# Changing a minibinder for a DsrE/DsrF protein, one residue at a time

The target is an intracellular sulfur oxidation protein of the DsrE/DsrF family from Rhodobacterales, or possibly one domain of it. Its binding site combines short helices with neighboring strands and loops, and the 63-residue minibinder lies against it with two helices.

Target sequence: MLRIFLLVTTLFSFSATAWASSGVDKLLNAEKAPVGVVFEVVEGDQFALDWALPHIQAQSERLKARFPAIKIAVVTHGNEQFGLAKSLESPKAERIKTLAASLSRSGTPVHVCGGHADARGIPHDIFPEYIEVAPSGPAQITAYRNEGYALVILQKP

Starting binder: SEEKRRKREDHIRFLMNQTEEKKRILREARESGEITEEEQRELLKRFLFFLKPEIEYIFKILA

Predicted structure:
Amino acid sequence: MLRIFLLVTTLFSFSATAWASSGVDKLLNAEKAPVGVVFEVVEGDQFALDWALPHIQAQSERLKARFPAIKIAVVTHGNEQFGLAKSLESPKAERIKTLAASLSRSGTPVHVCGGHADARGIPHDIFPEYIEVAPSGPAQITAYRNEGYALVILQKP
Amino acid sequence: SEEKRRKREDHIRFLMNQTEEKKRILREARESGEITEEEQRELLKRFLFFLKPEIEYIFKILA
């Protein structure tokens, strides 16, 4: 008469861990480190870096604990890259810029896509000085992969 | 105007180039075993969904 309740609770447990089984988990289990890891963010939400950058920071710490010499880079090239604009003063924008500055200071380059800004008619100097403006986000990713970086694509949880 | 038409064409060209580069990156990740074929399809679908605000920009701002 009511043995259906046990199946529902199991499904919730598995949904919570899907994000944690990202490409970083595969790299942590590899016999050899890649030269580095390049994280890609492409989102429609202007403030998506508010969830993406903390995740990248946490995954970078896991990677460096396993592989102390590993290099980390970030390429953001969707609409969310504009959440880094100097003039944005919302609480989310301030968290995004604070964390991006921290990543840059710790030796993790944060790249935005100049081509995307050009397509929108947005001047490159809207980005803080610690942000690296690449000619093309995908081209920058390709350059990192050619240097031996593994690609990890961020997905919203 | 002629300037708006040029901007639309440039923006369309940008989106086409980004899409082709993304397809290539995902294909290479699939071939290297970094992602599965199912993950490749899902990631491409998510990228194409990102194009929605860019398409809206073309037709609402640059039209």
């Amino acid at each position: 008469m009511l043995r259906i309740f046990l199946l529902v609770t199991t499904l919730f447990s598995f949904s919570a861990t899907a994000w944690a089984s990202s490409g970083v988990d595969k790299l942590l289990n590899a016999e050899k480190a890649p030269v580095g890891v390049v994280f890609e963010v492409v989102e429609g939400d202007q403030f998506a870096l508010d969830w993406a950058l903390p995740h990248i920071q946490a995954q970078s710490e896991r990677l460096k604990a396993r592989f102390p010499a590993i290099k980390i880079a970030v390429v953001t090239h969707g609409n969310e890259q504009f959440g880094l604009a100097k003039s944005l003063e919302s609480p989310k924008a301030e968290r995004i810029k604070t964390l991006a500055a921290s990543l840059s200071r710790s030796g993790t380059p944060v790249h935005v896509c100049g081509g995307h800004a050009d397509a929108r008619g947005i001047p490159h100097d809207i980005f803080p000085e610690y942000i690296e403006v690449a000619p093309s986000g995908p081209a920058q990713i390709t350059a990192y992969r050619n240097e031996g970086y593994a690609l990890v694509i961020l997905q919203k949880p | 105007s002629e300037e708006k038409r040029r901007k639309r064409e440039d923006h369309i060209r940008f989106l086409m180039n980004q899409t082709e580069e993304k397809k290539r990156i995902l294909r290479e990740a699939r071939e290297s075993g970094e992602i599965t074929e199912e993950e490749q399809r899902e990631l491409l679908k998510r990228f194409l969904f990102f194009l929605k605000p860019e398409i809206e920009y073309i037709f609402k701002i640059l039209a």

All structures and binding effects here are computed, not measured, and may be mistaken. Each round tests one change against the working design, the best-ranked binder so far.

## Round 1: p.Ile35Pro

Ile35, in the loop between the binder's helices, has no steady contact with the target. With proline there, the design ranks far lower, and the model cannot place it reliably. Lost contacts do not explain this. Proline restricts the backbone and may distort the turn that aligns the helices.

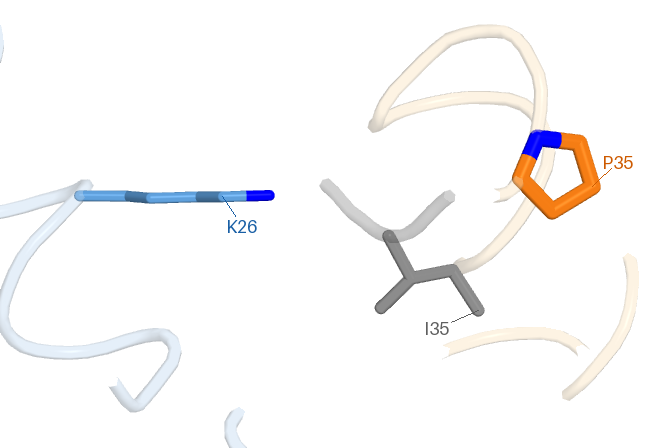
The p.Ile35Pro variant laid onto the earlier design's pose near target Lys26, with the old side chain gray, the new one orange and target residues blue. Each close-up shows one of several predicted models, with close polar atoms joined by dashes; a bond that most other predictions lack is treated as absent in the text.

## Round 2: p.Leu43His

Leu43, on the binder's second helix, rests against target Ile153 and Gln155. Histidine is predicted to boost binding and enters the working design. It keeps the Ile153 contact, while binder Glu21 gains a hydrogen bond to target Thr142 and binder Phe14 loses some contacts. A polar ring may suit this partly polar edge better than leucine does.

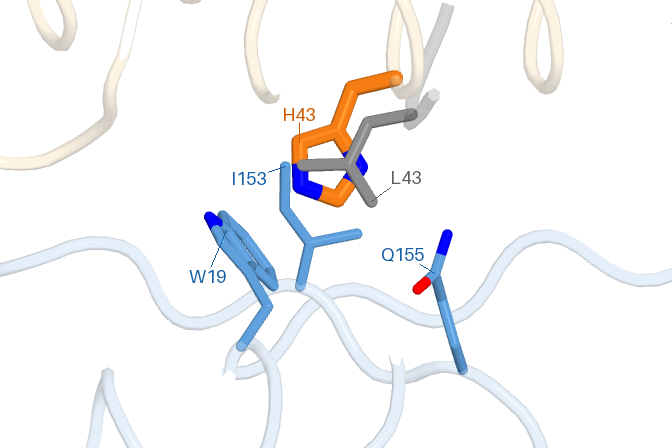
Close-up of p.Leu43His with target Trp19, Ile153 and Gln155.

## Round 3: p.Glu21Arg

On the first helix, binder Glu21 touches target Pro138 and hydrogen-bonds to Thr142. Arginine makes the design much less likely to bind, by the model, and no dependable binding arrangement emerges. Its extra length, its reversed charge or both probably fit poorly against this target helix.

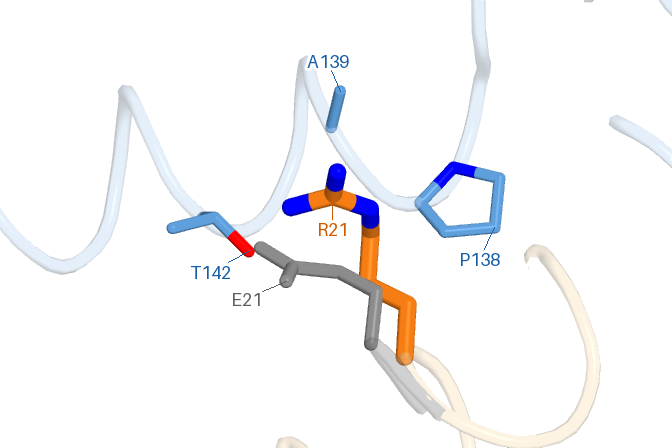
Close-up of p.Glu21Arg with target Pro138, Ala139 and Thr142.

## Round 4: p.Phe47Met

Phe47, on the binder's second helix, lies against target His77. Computed binding goes down with methionine, which finds no lasting partner on the target. A flexible chain likely cannot replace the broad face of an aromatic ring here.

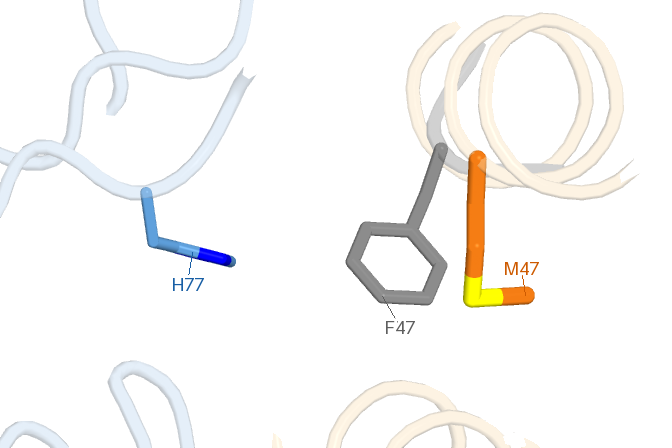
Close-up of p.Phe47Met with target His77.

## Round 5: p.Glu42Arg

Binder Glu42, also on the second helix, makes no consistent target contact. Arginine gives a predicted gain and is carried forward. It hydrogen-bonds to target Gln155, although binder Glu54 loses its hydrogen bond to target His116. The benefit may owe more to removing a negative charge, on a helix that faces acidic target Glu43, than to the new bond.

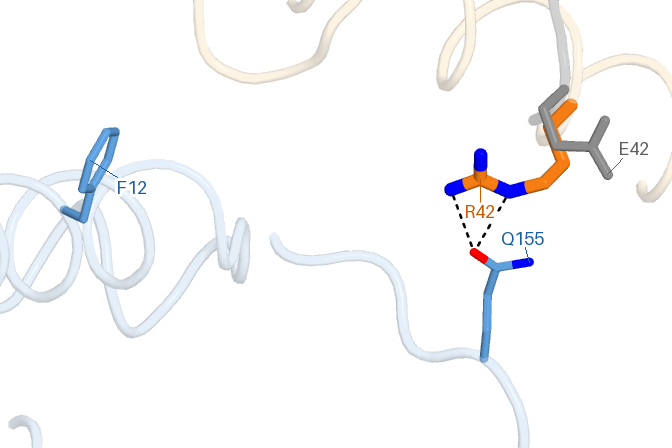
Close-up of p.Glu42Arg with target Phe12 and Gln155.

## Round 6: p.Phe14Leu

Phe14, on the binder's first helix, covers target Gly115 and Ser136. The leucine variant ranks lower. It reaches only Gly115, which suggests that the larger, flatter ring better fills the space beside these small residues.

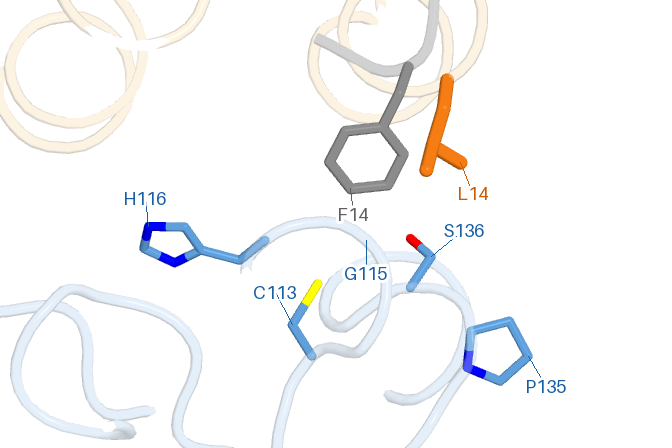
Close-up of p.Phe14Leu with target Cys113, Gly115, His116, Pro135 and Ser136.

## Round 7: p.Leu62Trp

Near the binder's C terminus, Leu62 has no regular partner on the target. Computed binding goes up sharply with tryptophan, which joins the working design.

Trp62 hydrogen-bonds to the backbone of target Ala119 and touches Gly121. Binder Ile58 and Ile61 now meet target Ala119 and Arg120, respectively, and the bond from binder Glu54 to target His116 returns. Tryptophan combines a large ring with an NH donor, and probably anchors this end of the helix.

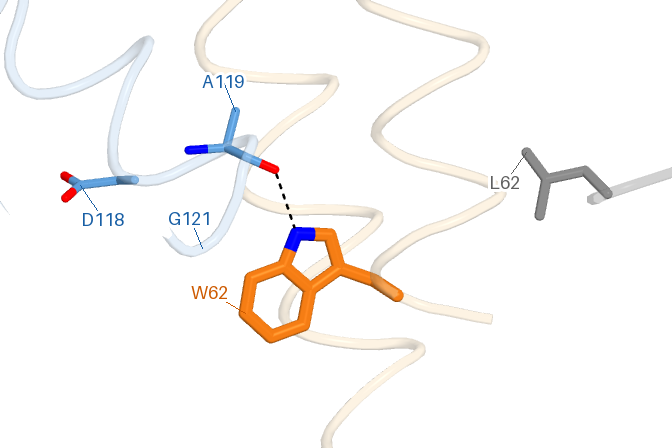
Close-up of p.Leu62Trp with target Asp118, Ala119 and Gly121, the old binder laid onto the new pose.

## Round 8: p.Glu21Phe

Binder Glu21 still contacts target Pro138 and hydrogen-bonds to Thr142. Phenylalanine brings a large predicted loss. Its ring touches Pro138 and Ala139 but cannot form the bond, and binder Arg46 and Phe50 lose contacts with the target's Val42–Gly44 loop. Together with arginine, this suggests that the position disfavors bulk, the loss of its acid, or both.

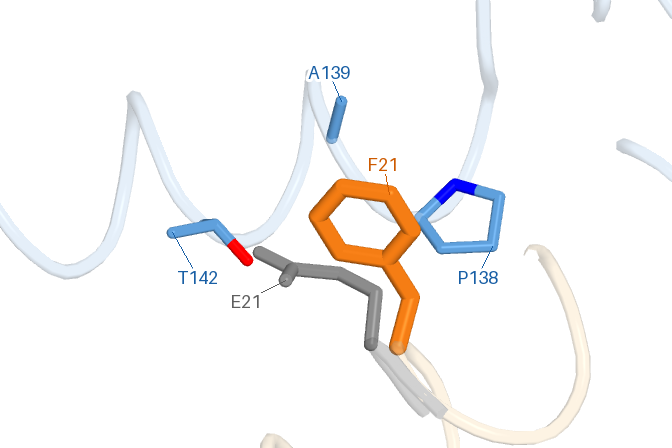
Close-up of p.Glu21Phe with target Pro138, Ala139 and Thr142.

## Round 9: p.Phe50Asn

Midway along the second helix, binder Phe50 spreads over target Val42, Glu43 and Gly44. Asparagine is predicted to diminish binding greatly. It hydrogen-bonds to the Val42 backbone and still touches Glu43, but Gly44 is left behind, and binder Glu21 loses its bond to target Thr142. A new polar link seems a poor trade for broad aromatic coverage.

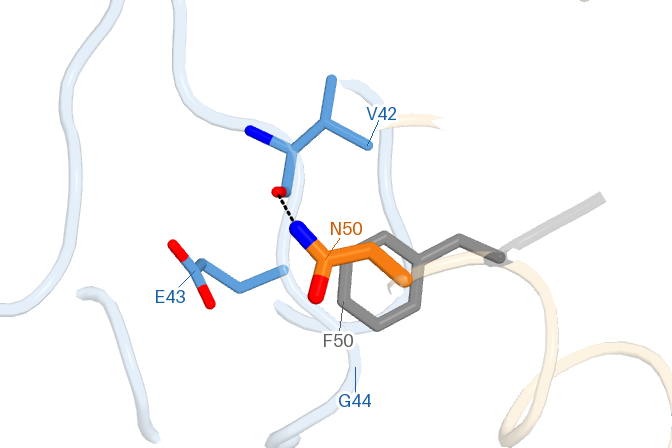
Close-up of p.Phe50Asn with target Val42, Glu43 and Gly44.

## Round 10: p.Ile25Ser

Ile25, on the binder's first helix, nestles against target Pro138 and Ile141. With serine, the design is far less likely to bind, by the model. Ser25 only grazes target Ile141, Thr142, Arg145 and Leu151, and binder Phe50 loses part of its hold on the target loop. The small polar side chain probably leaves a hydrophobic patch unfilled.

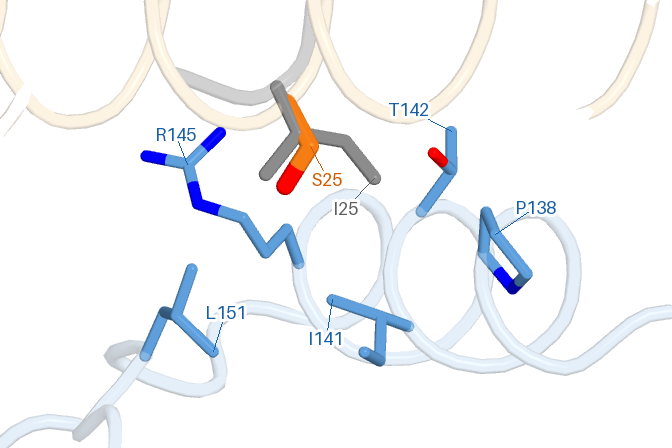
Close-up of p.Ile25Ser with target Pro138, Ile141, Thr142, Arg145 and Leu151.

## Round 11: p.Ala29Met

Late in the first helix, binder Ala29 just brushes target Arg145. Methionine ranks higher and is kept. It reaches target Leu151, though binder Trp62 loses contact with target Gly121. The longer nonpolar chain likely extends the hydrophobic contact beside binder Ile25.

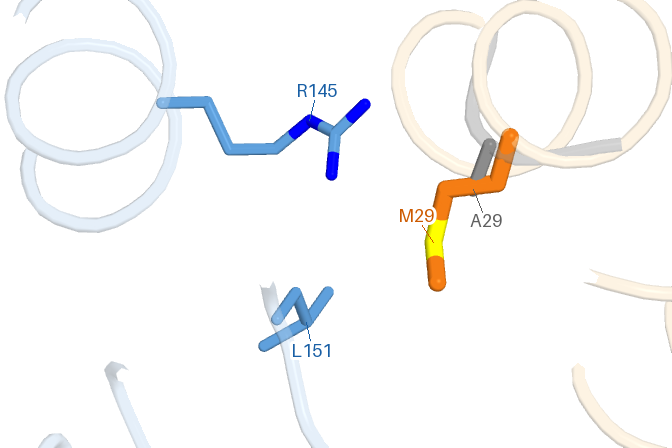
Close-up of p.Ala29Met with target Arg145 and Leu151.

## Round 12: p.Glu39Val

Glu39, early in the binder's second helix, has only a glancing contact with target Ser22. Computed binding goes down steeply with valine. Val39 meets target Gln155 and the binder shifts, pulling its His11 off target Asp118 and Ala119, and its Phe14 off target Cys113. Glutamate's faint contact does not explain so large an effect. Valine, which favors helices less, may alter how the binder sits.

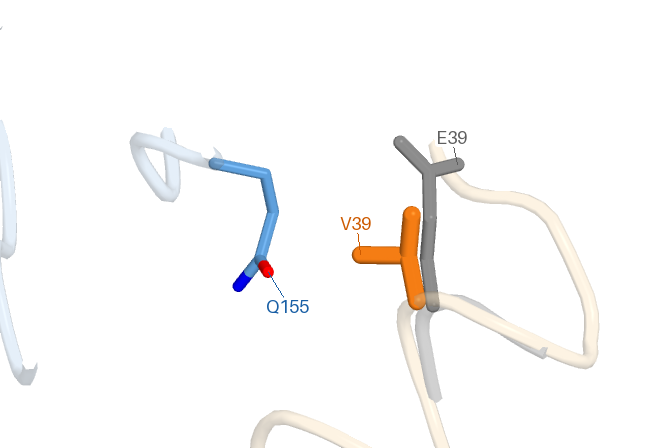
Close-up of p.Glu39Val with target Gln155, the old binder laid onto the new pose.

## Round 13: p.Arg42Gln

Binder Arg42 hydrogen-bonds to target Gln155. Glutamine leaves computed binding about the same, so arginine stays. Gln42 holds no steady target contact, making the bond look dispensable. The earlier gain at this position more likely came from removing glutamate.

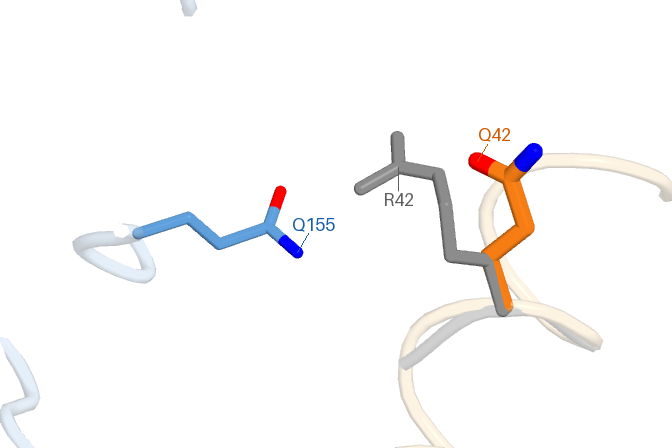
Close-up of p.Arg42Gln with target Gln155.

## Round 14: p.Glu28Gln

On the first helix, binder Glu28 now only skims target Arg145. The glutamine variant ranks about level and is not adopted. Its contact with Arg145 is equally faint, so the negative charge appears to contribute little here.

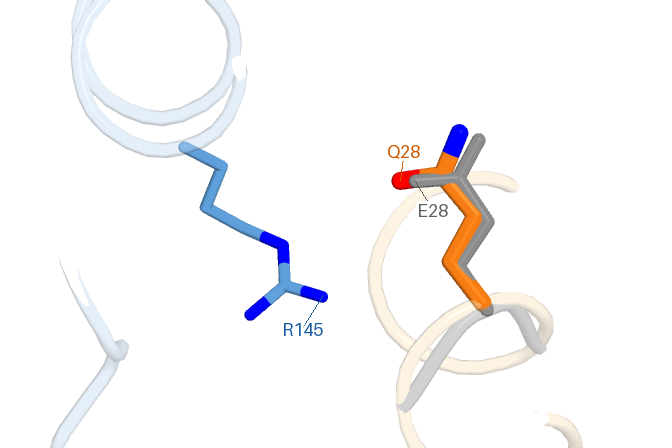
Close-up of p.Glu28Gln with target Arg145.

## Round 15: p.Trp62His

Binder Trp62 hydrogen-bonds to the backbone of target Ala119. Histidine gives a predicted loss and makes no persistent target contact. It can also donate a hydrogen bond, but its smaller ring probably lacks the reach and surface of tryptophan.

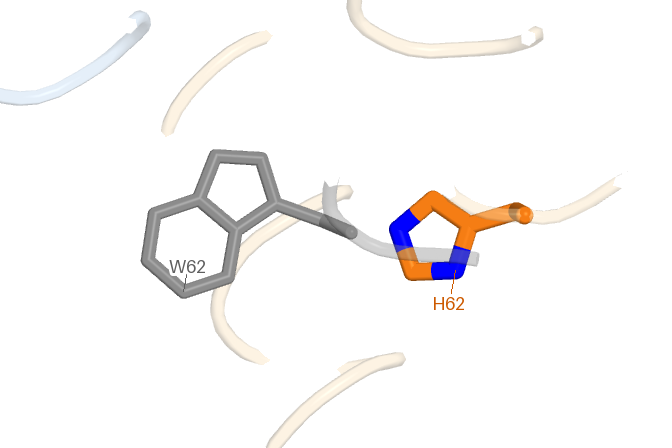
Close-up of p.Trp62His, the old binder laid onto the new pose, with no target residue near enough to draw.

## Round 16: p.Glu21Asp

Binder Glu21 retains its contact with target Pro138 and its bond to Thr142. With aspartate, predicted binding is essentially unchanged, and glutamate remains. Asp21 hardly reaches Pro138, while binder Arg24 takes over the bond to Thr142. Across the variants tried, a modestly sized acidic residue seems to matter more than that particular bond.

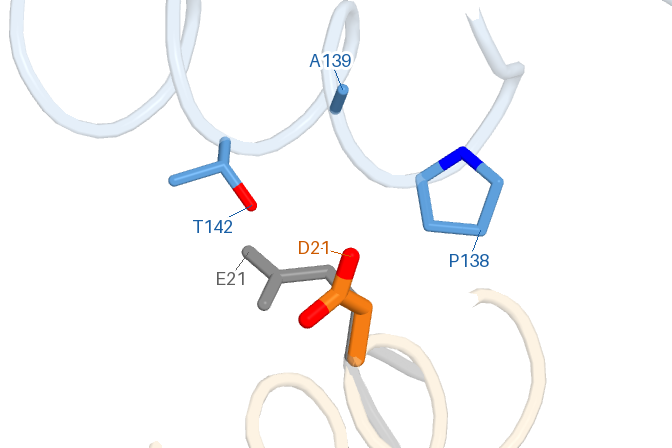
Close-up of p.Glu21Asp with target Pro138, Ala139 and Thr142.

## Round 17: p.Glu28Ile

Binder Glu28 sits at the fringe of target Arg145. Isoleucine brings no clear predicted gain or loss and is set aside. It, too, only brushes Arg145. Acidic, neutral polar and hydrophobic residues all rank alike, suggesting that this position is peripheral.

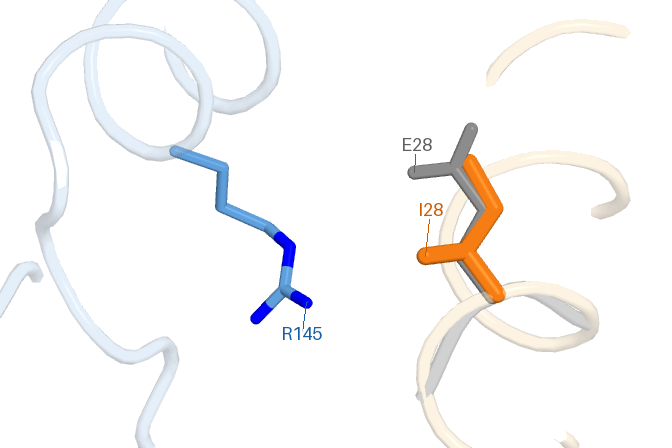
Close-up of p.Glu28Ile with target Arg145.

## The final design

The best design carries p.Ala29Met, p.Glu42Arg, p.Leu43His and p.Leu62Trp. It ranks far higher than the start, and the model is confident in its interface.

Final binder: SEEKRRKREDHIRFLMNQTEEKKRILREMRESGEITEEEQRRHLKRFLFFLKPEIEYIFKIWA

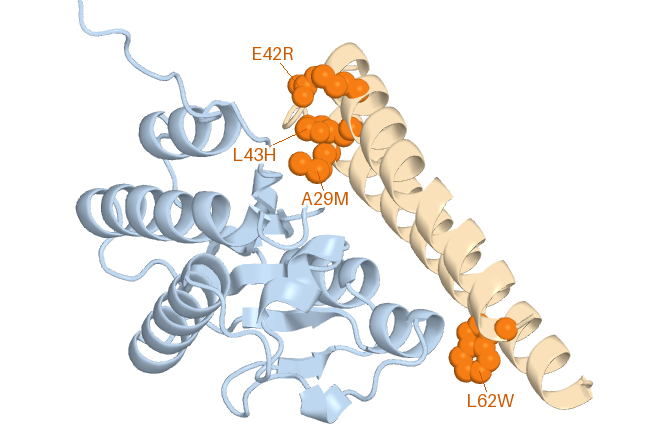
The whole final complex, with the target pale blue, the binder pale orange and the side chains that differ from the start as orange spheres.

## What this target wants from a binder

On the first helix, the predictions favor an aromatic ring at binder position 14 over target Gly115 and Ser136, and a compact acid at 21 near target Pro138 and Thr142. They favor substantial hydrophobic side chains at 25 and 29, against target Pro138, Ile141 and Leu151.

On the second helix, they favor histidine at 43 beside target Ile153 and Gln155, phenylalanine at 47 and 50, with the latter covering the target's Val42–Gly44 loop, and tryptophan at 62 reaching the backbone of target Ala119. Arginine and glutamine serve equally at 42, and position 28 is tolerant.

Modelled salt bridges link binder Lys22, Glu34, Arg46 and Glu54 to target Glu40, Arg145, Glu43 and Arg120, respectively, though no round tests them.

The predictions disfavor shrinking the side chains at binder positions 14, 25, 47, 50 and 62, arginine or phenylalanine at 21, and glutamate at 42. They also argue against proline at 35 and valine at 39, even though the original residues there have little or no contact with the target.